# Refining a nanobody against an Lrp/AsnC domain protein

The target was an Lrp/AsnC ligand binding domain-containing protein from *Aestuariivita*, possibly just one domain of it. The site spanned helices, strands and loops, mixing acidic and hydrophobic side chains.

Target sequence: MTTCVFIQIRCKPGTTYKVAEDIALREIHSELYSTSGEYDLLMKLYIPEDQDVGKFINDELLGIPGIERSLTTITFKVF

Starting nanobody: EVQLVESGGGLVQAGGSLRLSCVASGILVENVGLAWYRQPPGNERDWVATINRVGTRYADSVKGRFTVSRDNAKNTLYLQMNSLEPEDTATYYCWDWRNPIWGQGTLVTVSS

Predicted structure:
């Protein structure tokens, strides 16, 4: 059916707000938060089952200036 | 609640054209990223096209033949399909990434 994916995004210093705006323009997230700790943003999104998650993320996010790295967590089951 | 209703499918000969519609309720098509997917008989769903505030994107298999657009006044997403081939035979679904629901889809059958 669908895969729920969480993406933590580390931004270059001073760019977090602009990165969040650029993500919002893509209109693919269900939730987007600023966070403390090692990463600056946490994004939740749903991807149709069987779509290549890695390719989707590369195609949608890699063009956004300010992203230093990302960590993708694919979920399997809701409890 | 969010609802997406696909229509416009049918039987068409190869080389023909169809325009699919996806009427939305519970969301405004101008405020969300939307996509078309298709499921060939007996196969998995494949991404076809995306439209959002950045622009439009297409799968390689449909580039130059399909065009995605939206009409904000009618709250409707469109897929214009030209130069149809038998391999385009599938049930076509619209998709809202923010609210991950599938409608019933609309069947397109392309005969040779």
């Amino acid at each position: 059916m669908t895969t729920c994916v969480f993406i933590q995004i580390r931004c270059k210093p001073g760019t977090t707000y602009k990165v969040a705006e650029d993500i919002a323009l893509r209109e693919i997230h269900s939730e987007l938060y600023s966070t403390s700790g090692e990463y600056d943003l946490l994004m939740k999104l749903y991807i149709p089952e069987d779509q290549d998650v890695g390719k989707f993320i590369n195609d949608e996010l890699l063009g956004i200036p300010g992203i230093e790295r990302s960590l993708t967590t694919i979920t399997f089951k809701v409890f | 609640e969010v609802q997406l209703v696909e229509s416009g499918g049918g039987l068409v000969q190869a080389g023909g054209s169809l325009r699919l519609s996806c009427v939305a309720s519970g969301i405004l098509v101008e405020n969300v990223g939307l996509a078309w997917y298709r499921q060939p008989p007996g196969n998995e769903r494949d991404w076809v096209a995306t439209i959002n505030r950045v622009g439009t994107r297409y799968a390689d298999s449909v580039k130059g033949r399909f065009t995605v657009s939206r009409d904000n006044a009618k709250n409707t997403l469109y897929l214009q399909m030209n130069s149809l081939e038998p391999e385009d035979t599938a049930t076509y679904y619209c998709w809202d990434w923010r609210n991950p629901i599938w409608g019933q889809g609309t069947l397109v059958t392309v005969s040779s």

All structures and outcomes here were model predictions, not experimental results. Numbering ran sequentially along each chain, without an antibody scheme. Each step mutated the baseline, the best binder so far.

## Step 1

Val32 to Ile was paired with Pro100 to Gly. The CDR1 valine had grazed target Glu27, and the CDR3 proline had rested against target Thr2 and Tyr46. The model suggested that the pair enhanced recognition, and it became the baseline.

Both new residues made only marginal contact, but binder Trp95 gained packing with target Tyr46, and binder Trp97 with target Pro48. Glycine's flexibility may have let CDR3 settle.

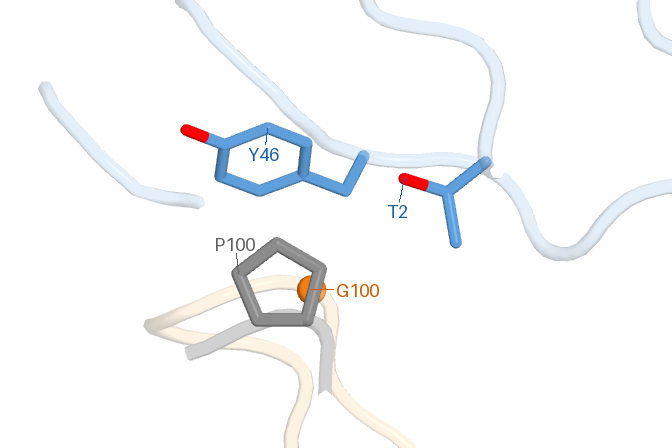
Pro100 to Gly beside target Thr2 and Tyr46, with the old residue gray, the new orange and the target blue. Here and below, any dashes link polar atoms that lie close in one sampled model; only those that persist from model to model count as bonds in the text.

## Step 2

Asn31 to Ile and Ile32 to Thr, both at the fringe of target Glu27, accompanied Trp97 to Phe. The tryptophan had touched target Ile28, Pro48 and Phe56. With these mutations, the binder was predicted to bind more tightly, and all were carried forward.

Phe97 kept target Ile28 and Phe56, while the CDR1 pair stayed peripheral. The smaller ring perhaps fitted this hydrophobic patch better, although its effect was not isolated.

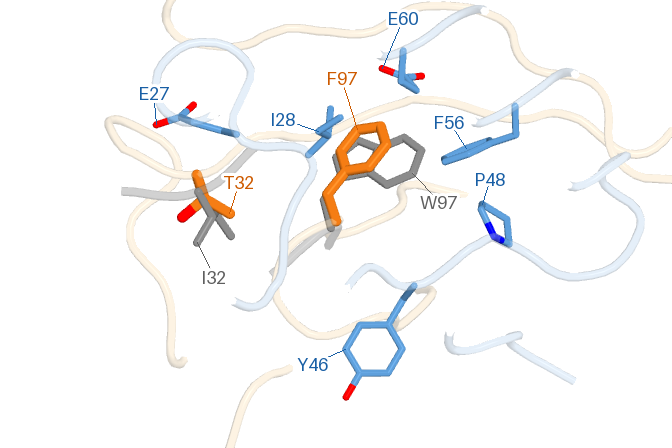
Trp97 to Phe and Ile32 to Thr near target Glu27, Ile28 and Phe56.

## Step 3

Trp95 to Asp came with Gly100 to Thr. The tryptophan had lain against target Thr2, Tyr46, Ile47 and Pro48, and the glycine backbone had hydrogen-bonded to target Thr2. Predicted affinity fell sharply.

No reliable pose emerged. Putting a small charged group on a largely nonpolar surface was a plausible cause.

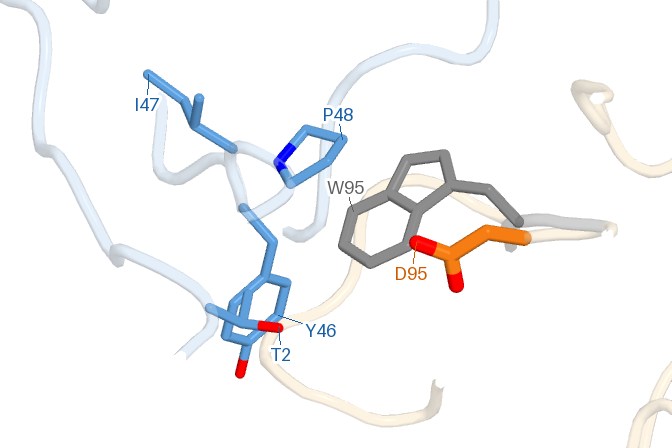
Trp95 to Asp, laid onto the earlier pose, with target Thr2, Tyr46, Ile47 and Pro48.

## Step 4

Gly33 to His and Arg98 to Gln changed residues whose backbones had hydrogen-bonded to target Glu27 and Ser30, respectively. The computed outcome for target engagement was a large loss.

Both bonds survived, and His33 added contacts with target Glu27, but binder Arg53 lost its backbone bond to target Leu25. The added bulk may have displaced CDR2.

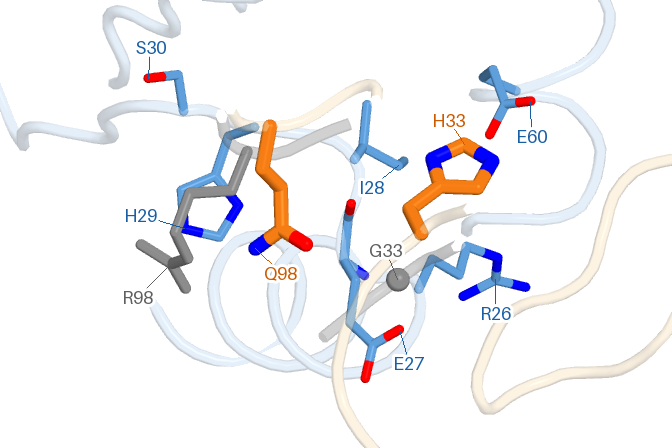
Arg98 to Gln and Gly33 to His near target Glu27 and Ser30.

## Step 5

Gly33 to His, beside target Glu27, was combined with Trp95 to His, on the target's Tyr46 to Pro48 stretch. The model suggested that this severely hindered recognition.

The binder could not be placed confidently. Crowding at position 33 and lost nonpolar surface at 95 could each have contributed.

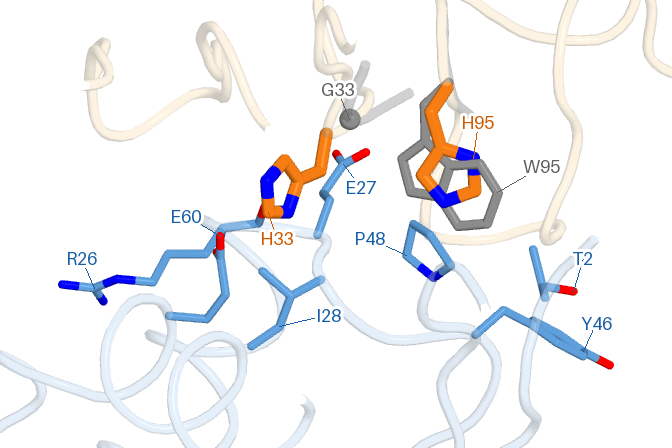
Trp95 to His and Gly33 to His near target Glu27, Tyr46 and Pro48.

## Step 6

Ile31 to Val altered a residue skimming target Glu27, and Gly100 to Asn one backbone-bonded to target Thr2. So mutated, the binder was predicted to bind far more loosely.

Val31 remained peripheral. Asn100 hydrogen-bonded to target Thr2 and pressed against target Tyr46, while binder Trp95 traded target Ile47 for Phe56. A side chain at position 100 may have disturbed the tryptophan's seating.

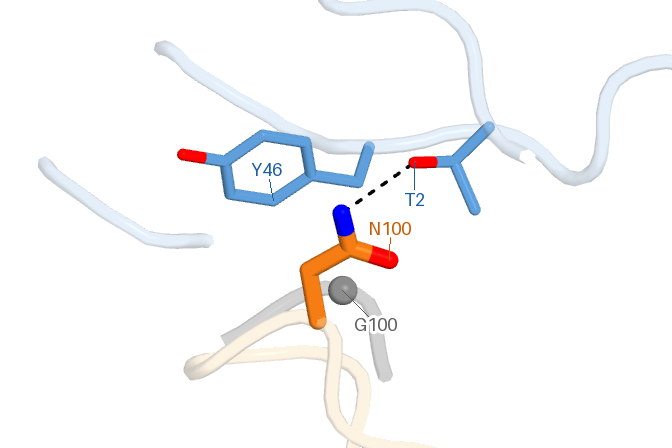
Gly100 to Asn beside target Thr2 and Tyr46.

## Step 7

Gly33 to Met, Phe97 to His and Asn99 to Phe came together. On the target, the glycine had bonded to Glu27, the phenylalanine had covered Ile28 and Phe56, and the asparagine had brushed Tyr46. Predicted affinity dropped steeply.

Met33 gained packing but lost the backbone bond, His97 left target Ile28, and Phe99 stayed marginal. Binder Arg53 lost bonds to the target backbone, again suggesting crowding from position 33.

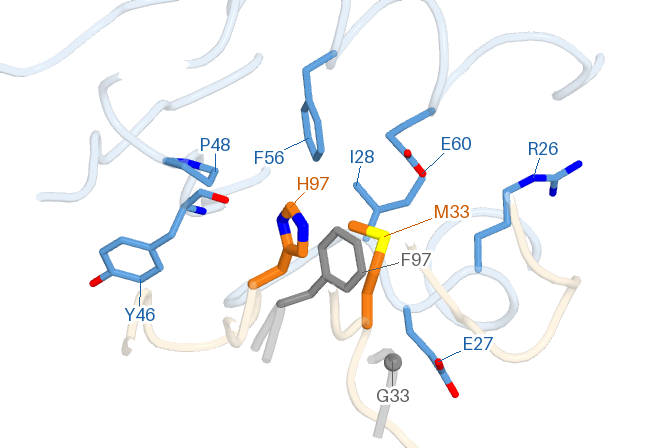
Phe97 to His and Gly33 to Met near target Glu27, Ile28 and Phe56.

## Step 8

Arg53 to Lys joined Phe97 to Tyr. The arginine had bonded to the backbones of target Ala24 and Leu25 and formed a salt bridge with target Glu27; the phenylalanine had contacted target Ile28 and Phe56. The modelled outcome for engagement was an improvement, giving a new baseline.

Lys53 kept those contacts except target Ala24. Tyr97 preserved the ring packing and hydrogen-bonded to target Glu60. Its hydroxyl probably helped, although the lysine might have contributed too.

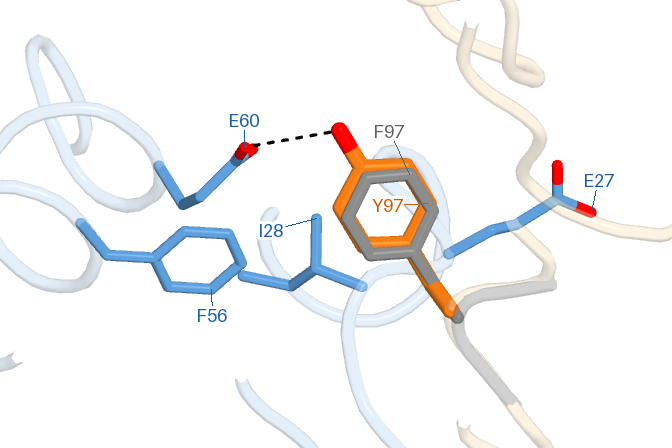
Phe97 to Tyr among target Ile28, Phe56 and Glu60.

## Step 9

Arg57 to Ser was tried with Tyr97 to Ile. Both old residues had engaged target Glu60, the CDR2 arginine through a salt bridge. The model suggested that recognition suffered greatly.

Ser57 made no lasting contact, and Ile97 reached only target Ile28. Losing both partners of the glutamate, along with aromatic packing, was the likely cost.

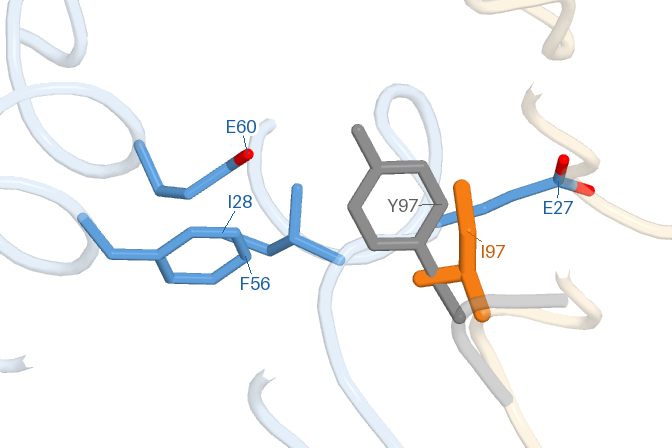
Tyr97 to Ile near target Ile28, Phe56 and Glu60.

## Step 10

Gly33 to Arg, Asn52 to Ala and Arg98 to Lys replaced hydrogen-bond partners of target Glu27, Arg26 and Ser30, respectively. The resulting binder was expected to bind more loosely.

Arg33 formed a salt bridge with target Glu60, and Lys98 added a bond to target Ser30. However, Ala52 released target Arg26, and binder Lys53 lost bonds to target Leu25 and Glu27. These CDR2 losses apparently outweighed the gains.

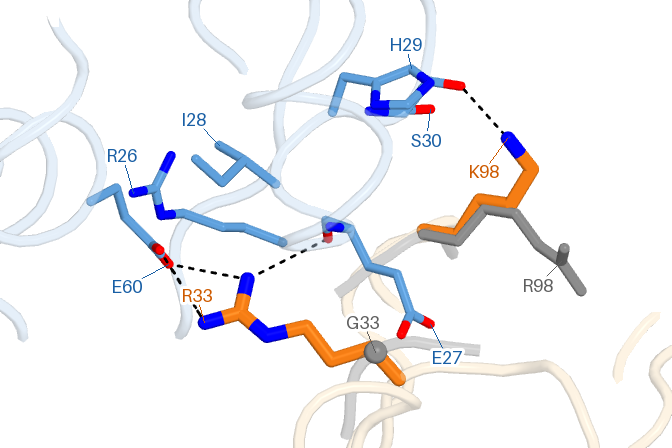
Gly33 to Arg and Arg98 to Lys near target Glu27, Ser30 and Glu60.

## Step 11

Tyr97 to Gln accompanied Gly100 to Arg. The tyrosine had spanned target Ile28, Phe56 and Glu60, while the glycine had lightly touched target Thr2 and Tyr46. Predicted affinity went down substantially.

Without a dependable pose, the lost ring and added bulk remained only candidate explanations.

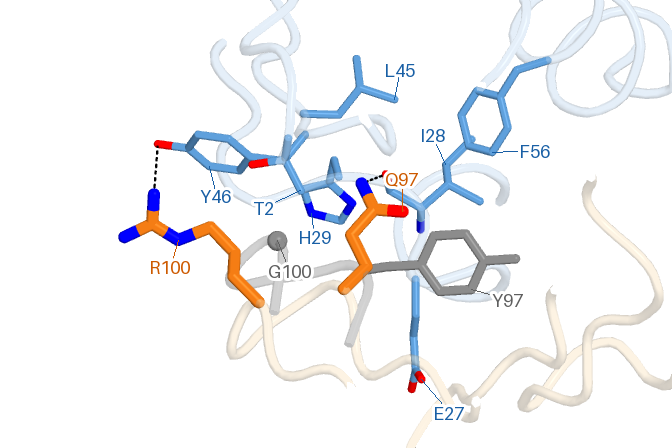
Tyr97 to Gln and Gly100 to Arg near target Thr2, Ile28, Tyr46 and Phe56.

## Step 12

Thr32 to Arg, bordering target Glu27, was paired with Tyr97 to Leu, at target Ile28, Phe56 and Glu60. The computed result for engagement was a large loss.

Arg32 remained peripheral, and Leu97 retained only target Ile28. Hydrophobicity alone seemed unable to replace the tyrosine's reach and hydroxyl.

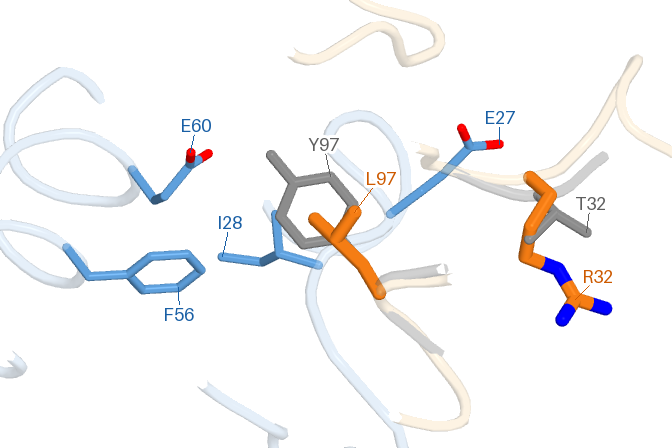
Tyr97 to Leu and Thr32 to Arg near target Glu27, Ile28 and Phe56.

## Step 13

Gly33 to Asn, Tyr97 to Phe and Arg98 to Leu changed residues hydrogen-bonded to target Glu27, Glu60 and Ser30, respectively. The model suggested much poorer recognition.

The pose was uncertain. Phenylalanine lacked the hydroxyl but had served in an earlier baseline, so the other mutations probably contributed.

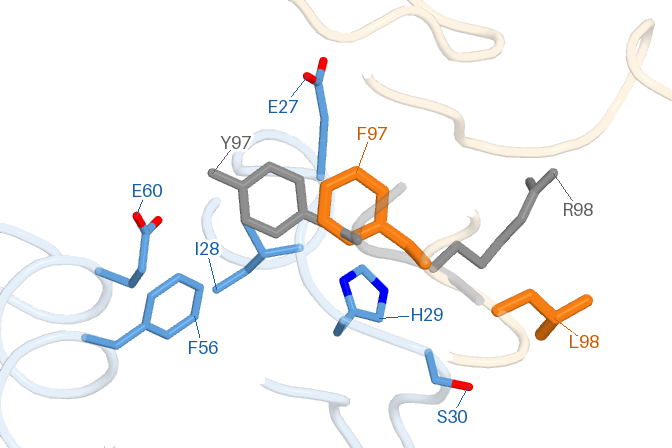
Tyr97 to Phe and Arg98 to Leu near target Ser30, Phe56 and Glu60.

## Step 14

Thr32 to Arg came with Arg57 to His. The threonine had grazed target Glu27, and the arginine had paired with target Glu60. Once mutated, the binder was predicted to hold the target more loosely.

Arg32 stayed marginal, His57 found no steady partner, and binder Tyr97 lost its bond to target Glu60 and its packing with target Phe56. Histidine, shorter and mostly neutral, likely could not sustain the salt bridge.

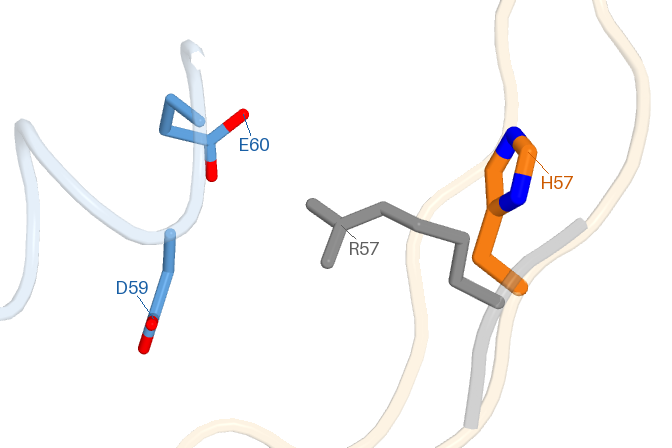
Arg57 to His near target Asp59 and Glu60.

## Step 15

Lys53 to Ile joined Asn99 to Arg. The lysine had bonded to target Leu25 and Glu27, and the asparagine had skimmed target Tyr46. Predicted affinity declined sharply.

Arg99 added little. Ile53 kept its packing but lost the salt bridge, and both it and binder Val54 lost backbone bonds to target Leu25. The positive charge may have helped position CDR2.

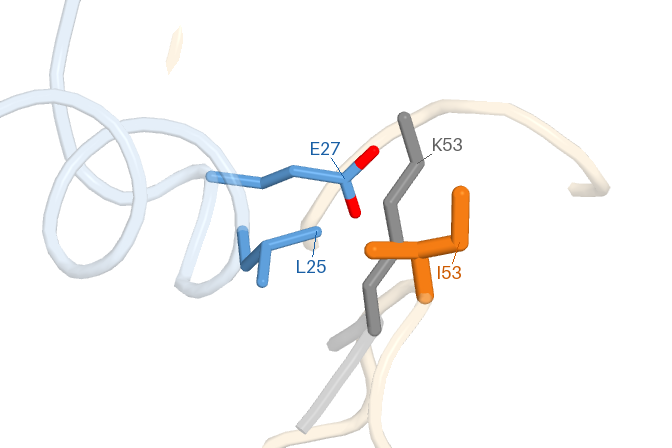
Lys53 to Ile beside target Leu25 and Glu27.

## Step 16

Ile31 to Leu and Thr32 to Ile, both bordering target Glu27, accompanied Tyr97 to Arg, at target Ile28, Phe56 and Glu60. The predicted outcome for engagement was a loss.

The CDR1 pair stayed peripheral. Arg97 bonded to the target's Glu27 backbone and Glu60 carboxylate, which apparently did not repay the lost ring packing.

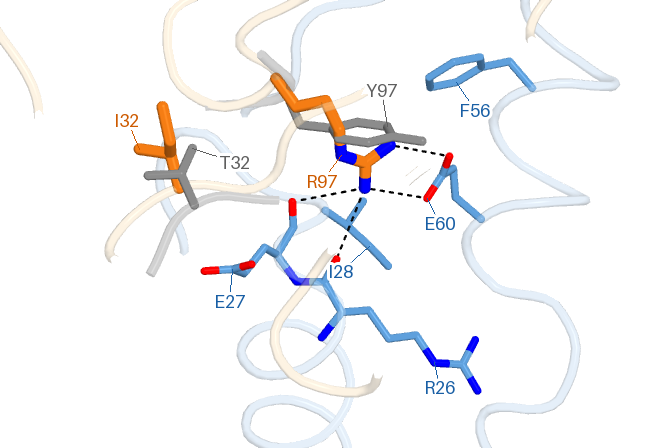
Tyr97 to Arg and Thr32 to Ile near target Glu27, Phe56 and Glu60.

## What the predictions favored

The best design came from step 8 and was predicted to bind far better than the start. It carried Asn31 to Ile, Val32 to Thr, Arg53 to Lys, Trp97 to Tyr and Pro100 to Gly.

Final nanobody: EVQLVESGGGLVQAGGSLRLSCVASGILVEITGLAWYRQPPGNERDWVATINKVGTRYADSVKGRFTVSRDNAKNTLYLQMNSLEPEDTATYYCWDYRNGIWGQGTLVTVSS

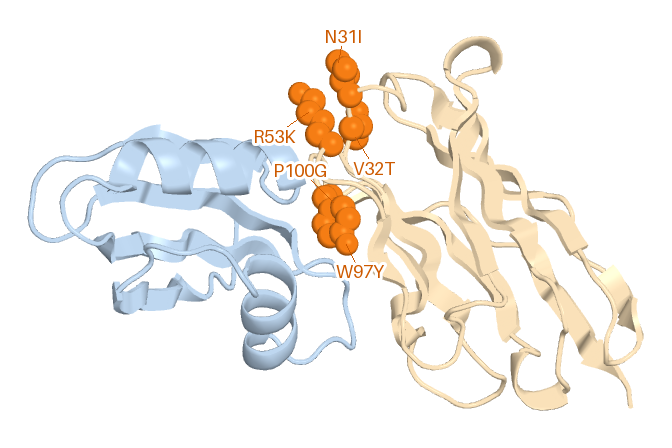
The final complex, with the target pale blue, the binder pale orange and changed side chains as orange spheres.

Because mutations always came in groups, preferences at single positions remained inferences. The predictions favored two aromatic anchors in CDR3: Trp95 against target Thr2 and Tyr46 through Pro48, and Tyr97 across target Ile28 and Phe56, with its hydroxyl reaching target Glu60. In CDR2, they favored long positive side chains at 53 and 57, facing target Glu27 and Glu60, with binder residues 52 to 54 hydrogen-bonded to the target backbone. Framework Tyr37 and Trp102, never varied, added packing around target Pro48.

Glycine was preferred at binder positions 33 and 100, where variants with larger residues fared worse even when they gained contacts. The changes to avoid, by these predictions, were adding bulk there, removing either CDR2 charge, and exchanging the aromatic anchors for aliphatic, charged or smaller polar side chains.